The starting design is a nanobody directed at an ABC-three component systems C-terminal domain-containing protein from Acetobacteraceae, possibly just one domain of it. All structures and effects on binding described here are computed, not measured.

Target sequence: MIGGKDQAGASAGGDIVGRDKRTHISVDLRRNINGQKIDALKERLLAEINNDTQVGEIIDDLQRYNNRRKSYDGIDGLEPKLRAAQRDSEILDAIEQKEMFAKLLTKWTLYASAQEIFAHLLSLAVHEFRMQIQPLLADLDRQTYNDLVTHRIIRPLMDEIGDCPLNMDAMVTMGLYYWLAEQCFVRWHA

Starting nanobody: DVQLVESGGGVVQPGGSLRLSCVASGYTVSSNVNGWYRQAPGKEREKVAHIFPDGSTSYADSAKGRFTISRDESKNTVYLQMNSLRPEDTAAYYCRAIIPSLFGSYWGQGTLVTVSS

Predicted complex (target, then binder):
């Protein structure tokens, strides 16, 4: 059984993406592999909810995002990080959105499949930020930055989640992004 | 070498239309973010539109409903169709390529659009 599990390939490394002619045919299969994995996790989550099958521990893939906050940059908290990046105008909305995500994360980490879904979404967001936004930060105006975050991170994450019990709308998904900044996985300045 | 060459600017009456073209070389337009920007005299350069690799688009409020960004992958060209032009659209228009793998963005030389009676 290899159908949805064979999600490798498609995008050659990010630096040479537009030159791999083979990807135009097989890209759909590779993207579907990731979608099929998350669909299976959603089904398990529904079963875990219905049977009240809770877990007491956080899986390693999710725990890595909890453990980096204070030991890496010396600046603690989302608000000080936004001020250090001269993004003061974002502070109130960012804190609200980050708190919405943090509450959702706390609620749903009682279920093993939800933890795997969060780990997957967090890894995608970090990867896209590092590959598509971080190299450009010194050269980006605010409008271009907002467009990139929306179209490279937020909308793709919402498409990846789709319909599921987690109920992540655009505001909560922006909260995930700001939560990663609080945890030092997204960094706008030194 | 990344190069962007704009064309299609000119003088047009209010209500008229123009189509700007940006022929790109040194990268693939469909694999990166491309955009159009404009700078009116005495103003800062501002975004008009972006087109993303997946084909999605983003527009400045002043352009929505009147301007359309598009691309032709076979010609490696980005377009800006400008309809219902107004005197306040008078500006130098610049094509921009945003290429993360090259750690920067690139600009064309600009093409002048003048909207006047």
């Amino acid at each position: 059984m290899i159908g949805g599990k064979d999600q490798a390939g498609a995008s050659a490394g990010g630096d040479i993406v537009g030159r791999d002619k083979r990807t135009h045919i097989s890209v759909d299969l590779r993207r579907n592999i990731n979608g099929q994995k998350i669909d299976a996790l959603k089904e398990r989550l529904l079963a875990e909810i219905n049977n009240d099958t809770q877990v007491g521990e956080i899986i390693d893939d999710l725990q890595r995002y909890n453990n980096r906050r204070k030991s890496y940059d010396g600046i603690d908290g989302l608000e000080p990080k936004l001020r250090a990046a001269q993004r003061d105008s974002e502070i109130l909305d960012a804190i609200e959105q980050k708190e919405m995500f943090a509450k959702l994360l706390t609620k749903w980490t009682l279920y093993a499949s939800a933890q795997e879904i969060f780990a997957h979404l967090l890894s995608l967001a970090v990867h896209e930020f590092r590959m598509q936004i971080q190299p450009l930060l010194a050269d980006l105006d605010r409008q271009t930055y907002n467009d990139l975050v929306t179209h490279r991170i937020i909308r793709p994450l919402m498409d990846e989640i789709g319909d599921c019990p987690l109920n992540m709308d655009a505001m909560v998904t922006m909260g995930l992004y700001y939560w990663l900044a609080e945890q030092c996985f997204v960094r706008w300045h030194a | 070498d990344v190069q962007l060459v704009e064309s299609g600017g000119g003088v047009v009456q209010p209500g008229g239309s123009l189509r700007l073209s940006c022929v790109a070389s040194g990268y693939t337009v469909s694999s990166n973010v491309n955009g159009w920007y404009r700078q009116a005299p005495g103003k800062e350069r501002e975004k008009v539109a972006h087109i993303f690799p997946d084909g999605s688009t983003s527009y400045a409020d002043s352009a929505k409903g009147r301007f359309t960004i598009s691309r032709d992958e076979s010609k490696n060209t980005v377009y800006l169709q400008m309809n219902s032009l107004r005197p306040e659209d008078t500006a130098a228009y610049y094509c921009r390529a945003i290429i993360p793998s090259l750690f920067g963005s690139y600009w064309g030389q600009g093409t002048l659009v003048t909207v006047s009676s």

Numbering runs sequentially along each chain, without an antibody scheme. The nanobody sits on a mostly helical patch spanning target residues 131 to 152. From its framework, Y37 hydrogen bonds to target T144, while K47 rests against Q143 and forms a salt bridge with D147. In CDR2, H50 and S58 also hydrogen bond to D147, F52 lies across D147, L148 and H151, and P53 meets R152.

CDR3 covers the rest. Its R96 pairs with target D141 and hydrogen bonds to T144, and S105 hydrogen bonds to D139. Binder I98, P100 and F103 together cover target Q132, P135 and L136.

## Round 1: F52->Y

F52->Y is expected to leave affinity about the same, so the starting design remains the current lead. Phenylalanine contacts target D147, L148 and H151, whereas tyrosine keeps only H151. Binder H50 and S58 lose their hydrogen bonds to D147, and H50 leaves T144, though K47 gains contact with D147. Retaining an aromatic ring may be what makes this rearrangement tolerable.

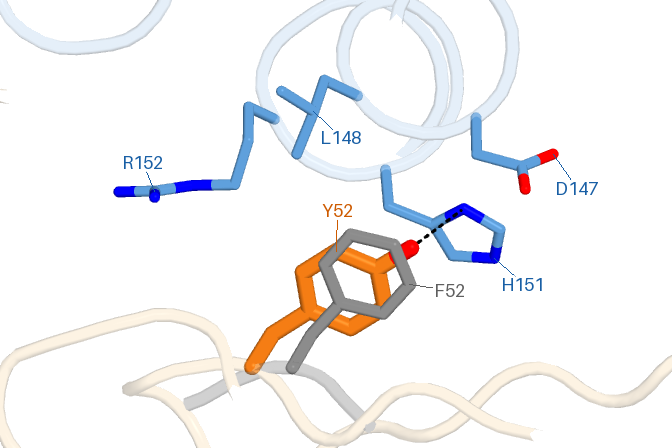
F52->Y with target D147, L148, H151 and R152, showing the old side chain in gray, the new in orange and target residues in blue. These views use one predicted model apiece and draw its polar contacts as dashes; some don't hold up in repeat predictions, and the text doesn't count them.

## Round 2: I99->T

The change I99->T is expected to reduce affinity. This CDR3 isoleucine only grazes target L136, yet the threonine variant cannot be placed with confidence. So little contact does not explain the loss; isoleucine may help shape the loop.

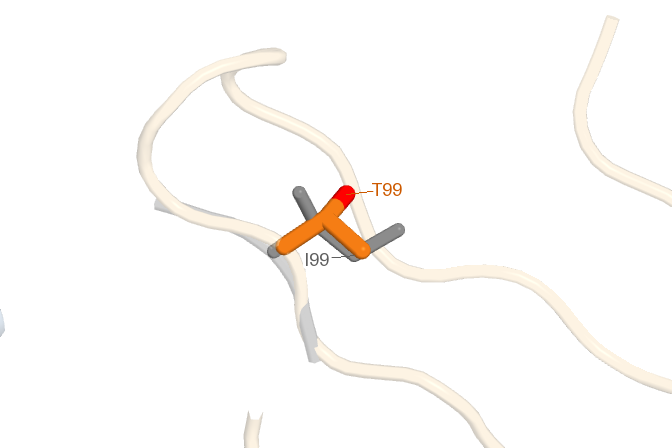
I99->T laid onto the earlier pose, with no target residue close enough to draw.

## Round 3: F52->L

Lower affinity is predicted for F52->L. The ring that lies over target D147, L148 and H151 gives way to a branched chain, and no reliable pose emerges. Since tyrosine is tolerated, the position seems to need a flat aromatic face as well as hydrophobicity.

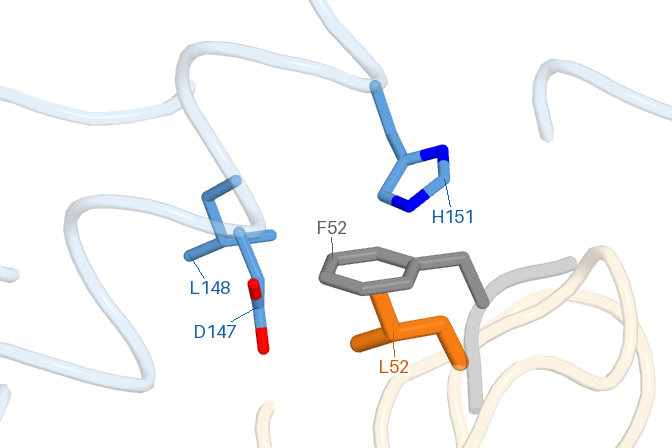
F52->L with target D147, L148 and H151.

## Round 4: F103->K

F103->K is expected to enhance affinity greatly, and it becomes the current lead. Both side chains lie against target P135, so the contacts do not account for the gain. Lysine can offer its hydrocarbon stem to the proline while leaving its charge in water, which may suit this CDR3 position near an acidic patch, but no new salt bridge appears.

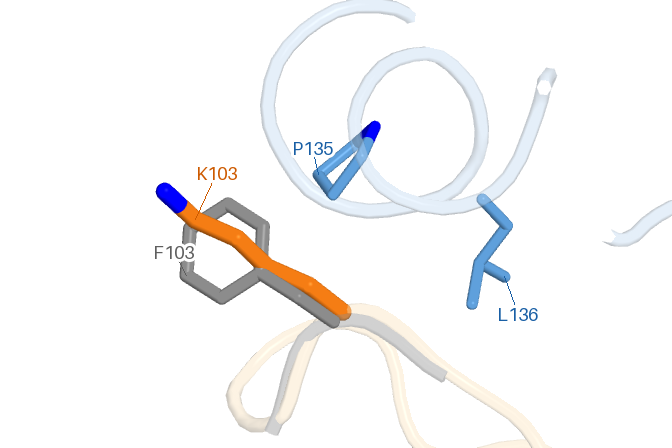
F103->K with target P135 and L136.

## Round 5: P100->Y

With P100->Y, a large drop in affinity is expected. Proline nestles against target Q132 and L136; tyrosine keeps L136 but trades Q132 for R152. The binder shifts, P53 loses its own contact with R152, and R96 loses a salt bridge it makes to target D139 in the current lead. The bulky ring probably cannot fit without displacing the nanobody.

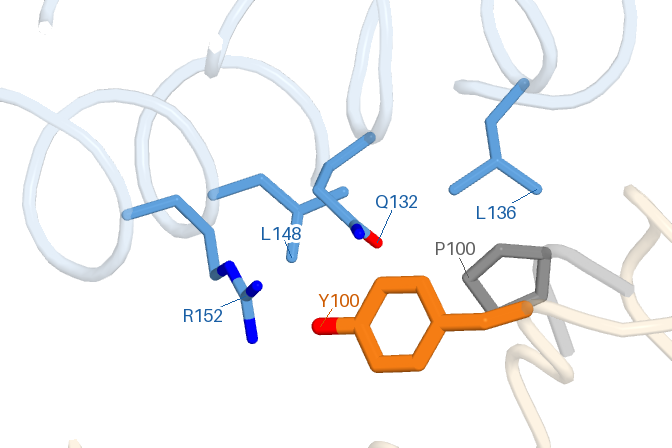
P100->Y with target Q132, L136, L148 and R152, the old binder laid onto the new pose.

## Round 6: I99->P

I99->P is expected to reduce affinity. In place of isoleucine's faint contact with target L136, the backbone at binder positions 98 and 99 hydrogen bonds to R152. Binder P100 also gains a backbone bond to Q132, and L102 reaches M131.

Against that, P53 leaves R152, and the hydrogen bonds from binder S56 to H151 and R96 to T144 disappear. New contacts need not mean a better interface, and both substitutions at 99 fit the idea that isoleucine supports a useful loop shape.

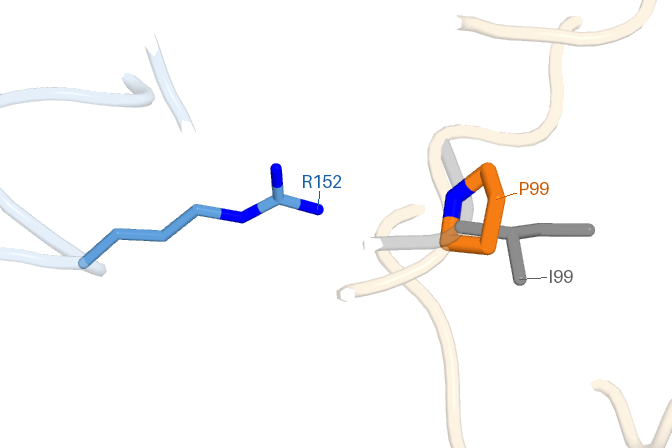
I99->P with target R152, the old binder laid onto the new pose.

## Round 7: P100->W

Predicted affinity falls sharply with P100->W. Proline's fit against target Q132 and L136 is replaced by no dependable pose at all. Together with the tyrosine result, this suggests too little room for a large ring, a need for proline's backbone rigidity, or both.

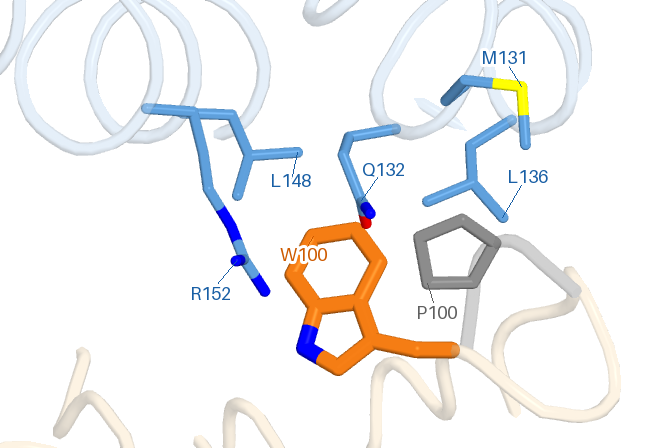
P100->W with target M131, Q132, L136, L148 and R152.

## Round 8: G104->A

G104->A is expected to enhance affinity and joins K103 in the current lead. Glycine and alanine both just brush target L136 and D139, so no new contact explains it. Alanine allows fewer backbone conformations and may steady CDR3 next to S105.

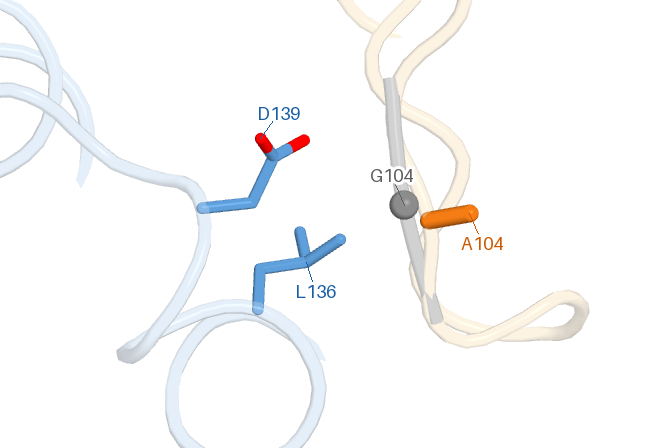
G104->A with target L136 and D139.

## Round 9: S105->N

A reduction in affinity is expected from S105->N. Serine holds target D139 through both backbone and side-chain hydrogen bonds, while asparagine only skims L136, D139 and L140. The binder moves, and its R96 loses the salt bridge to D139. Asparagine can donate hydrogen bonds too, but its longer reach probably spoils the geometry.

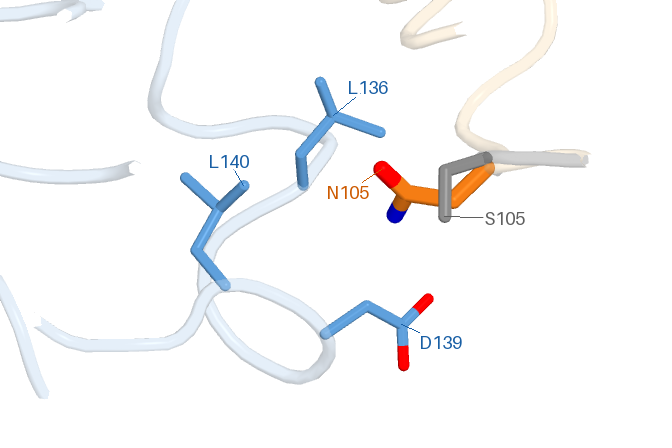
S105->N with target L136, D139 and L140, the old binder laid onto the new pose.

## Round 10: P53->F

P53->F is expected to reduce affinity substantially. Phenylalanine still touches target R152, as proline does, but the nanobody settles into a different position. Although aromatic rings often stack well with arginine, the added bulk or the loss of proline's constraint on CDR2 seems to matter more here.

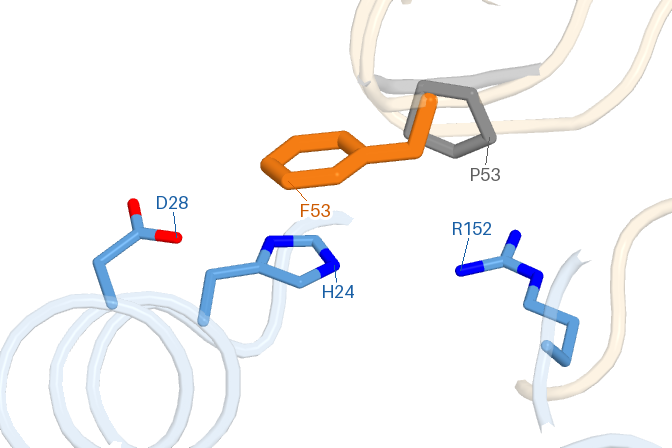
P53->F with target H24, D28 and R152, the old binder laid onto the new pose.

## Round 11: K103->P

For K103->P, the prediction is much weaker binding. Lysine lies against target P135, whereas the proline variant has no trustworthy placement. Proline removes the long side chain and its charge while restricting the backbone, and any of these could be responsible.

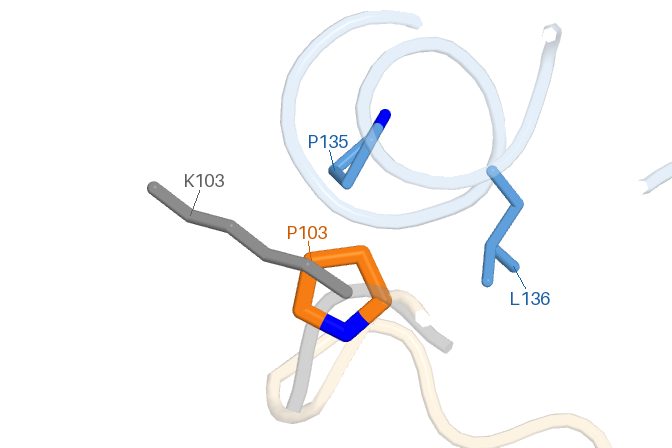
K103->P laid onto the earlier pose, with target P135 and L136.

## Round 12: I98->L

I98->L is expected to enhance affinity, and it is carried forward with K103 and A104. By this stage isoleucine makes only glancing contact with target L136, T144 and L148, while leucine settles firmly against L148. Binder F52 adds contact with R152 and P100 with P135, although R96 gives up its salt bridge to D139. Moving the branch one carbon farther from the backbone probably gives a better fit to this hydrophobic spot.

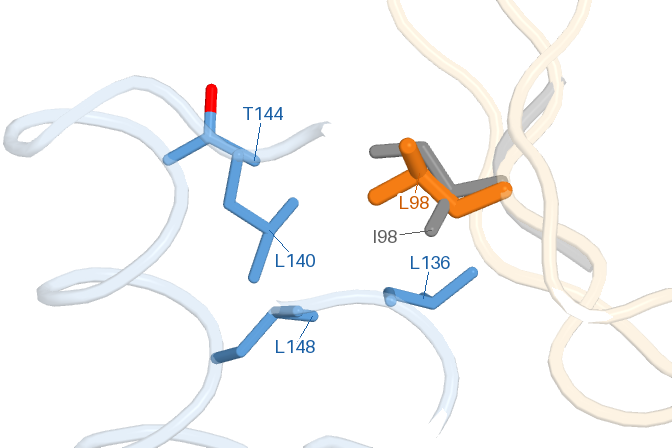
I98->L with target L136, L140, T144 and L148.

## Round 13: F52->S

F52->S is expected to reduce affinity severely. In the current lead the ring spans target D147, L148, H151 and R152, and with serine the pose becomes uncertain. A small polar side chain presumably leaves that stretch of helix uncovered.

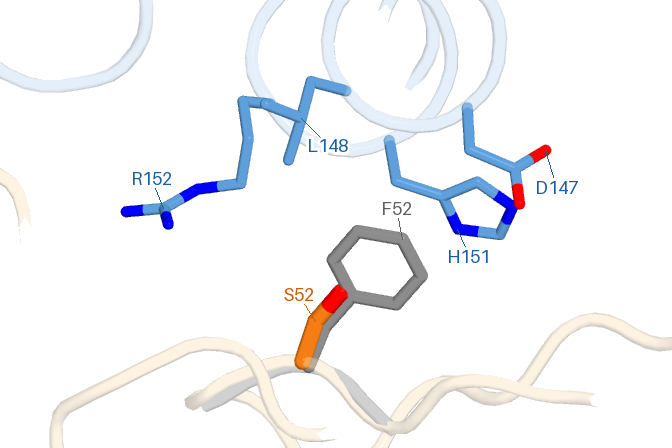
F52->S laid onto the earlier pose, with target D147, L148, H151 and R152.

## Round 14: S58->G

A steep loss of affinity is predicted for S58->G. Serine's hydrogen bond to target D147 goes, and glycine makes no lasting contact. As the binder shifts, V33 leaves L148, and K47 loses its backbone bond to Q143 and its packing against D147. New contacts from binder D54 to H151 and L98 to L136 do not compensate.

Round 1 loses the same serine bond without a net cost, so glycine's extra flexibility may also contribute.

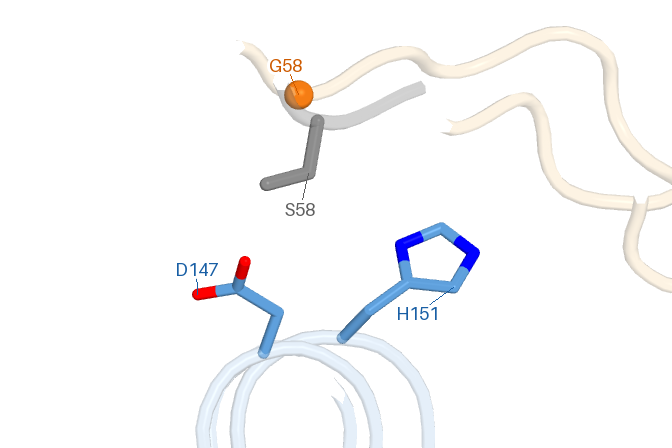
S58->G with target D147 and H151.

## Round 15: H50->S

H50->S is expected to reduce affinity. Serine preserves the hydrogen bond to target D147 but lacks histidine's packing against T144 and D147, and binder V33 loses touch with L148. Histidine appears to fill space as well as supply a polar partner.

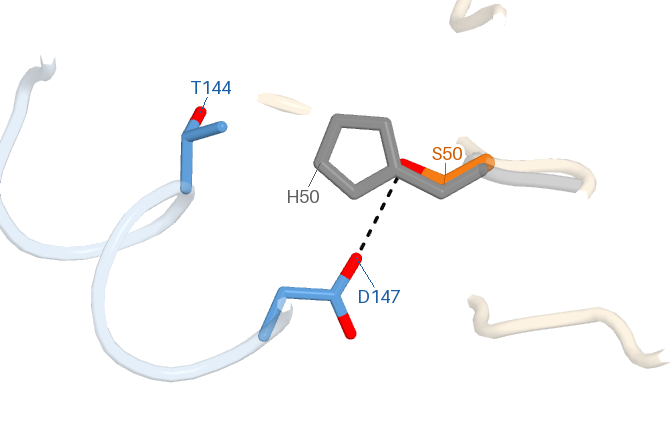
H50->S with target T144 and D147.

## Round 16: F52->T

Affinity is expected to drop a long way with F52->T. Of the ring's contacts with target D147, L148, H151 and R152, threonine retains only a trace at D147. The nanobody slides: its K47 gives up the Q143 backbone bond and D147 packing to engage D141 and T144, H50 meets Q143, and Y37 loses its bond to T144. This again suggests that an aromatic ring at 52 holds the binder in register.

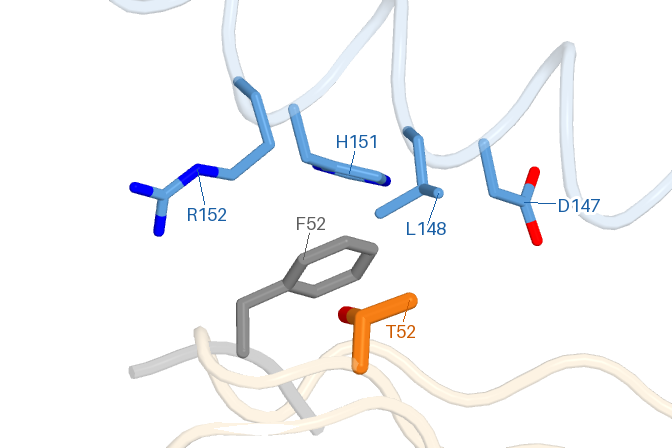
F52->T with target D147, L148, H151 and R152.

## The resulting design

The best design comes from round 12 and combines I98->L, F103->K and G104->A, all in CDR3. Its modelled interface is confident, and its predicted affinity is far above that of the starting design.

Final nanobody: DVQLVESGGGVVQPGGSLRLSCVASGYTVSSNVNGWYRQAPGKEREKVAHIFPDGSTSYADSAKGRFTISRDESKNTVYLQMNSLRPEDTAAYYCRALIPSLKASYWGQGTLVTVSS

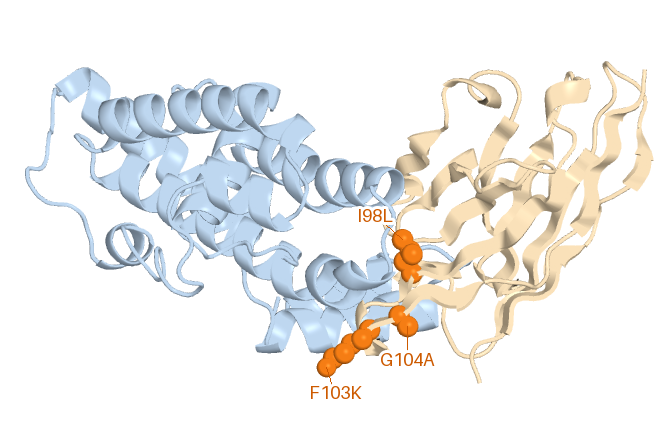
The whole final complex, with the target pale blue, the binder pale orange and side chains that differ from the start as orange spheres.

The predictions favor an aromatic residue at binder position 52, covering the helix from target D147 to R152, with compact P53 beside it. Target D147 is best surrounded by binder K47, H50 and S58, which supply charge, packing and hydrogen bonds. Binder Y37 and R96, neither varied here, hold target T144, and R96 also engages D141 and the D139 backbone.

In CDR3, the favored residues are leucine at 98 against target L148, isoleucine at 99, and proline at 100 against Q132, P135 and L136. Lysine suits 103 beside P135, alanine suits 104, and serine at 105 keeps both hydrogen bonds to D139. The predictions argue against non-aromatic residues at 52, large rings at 53 or 100, smaller residues at 50 or 58, threonine or proline at 99, proline at 103 and asparagine at 105.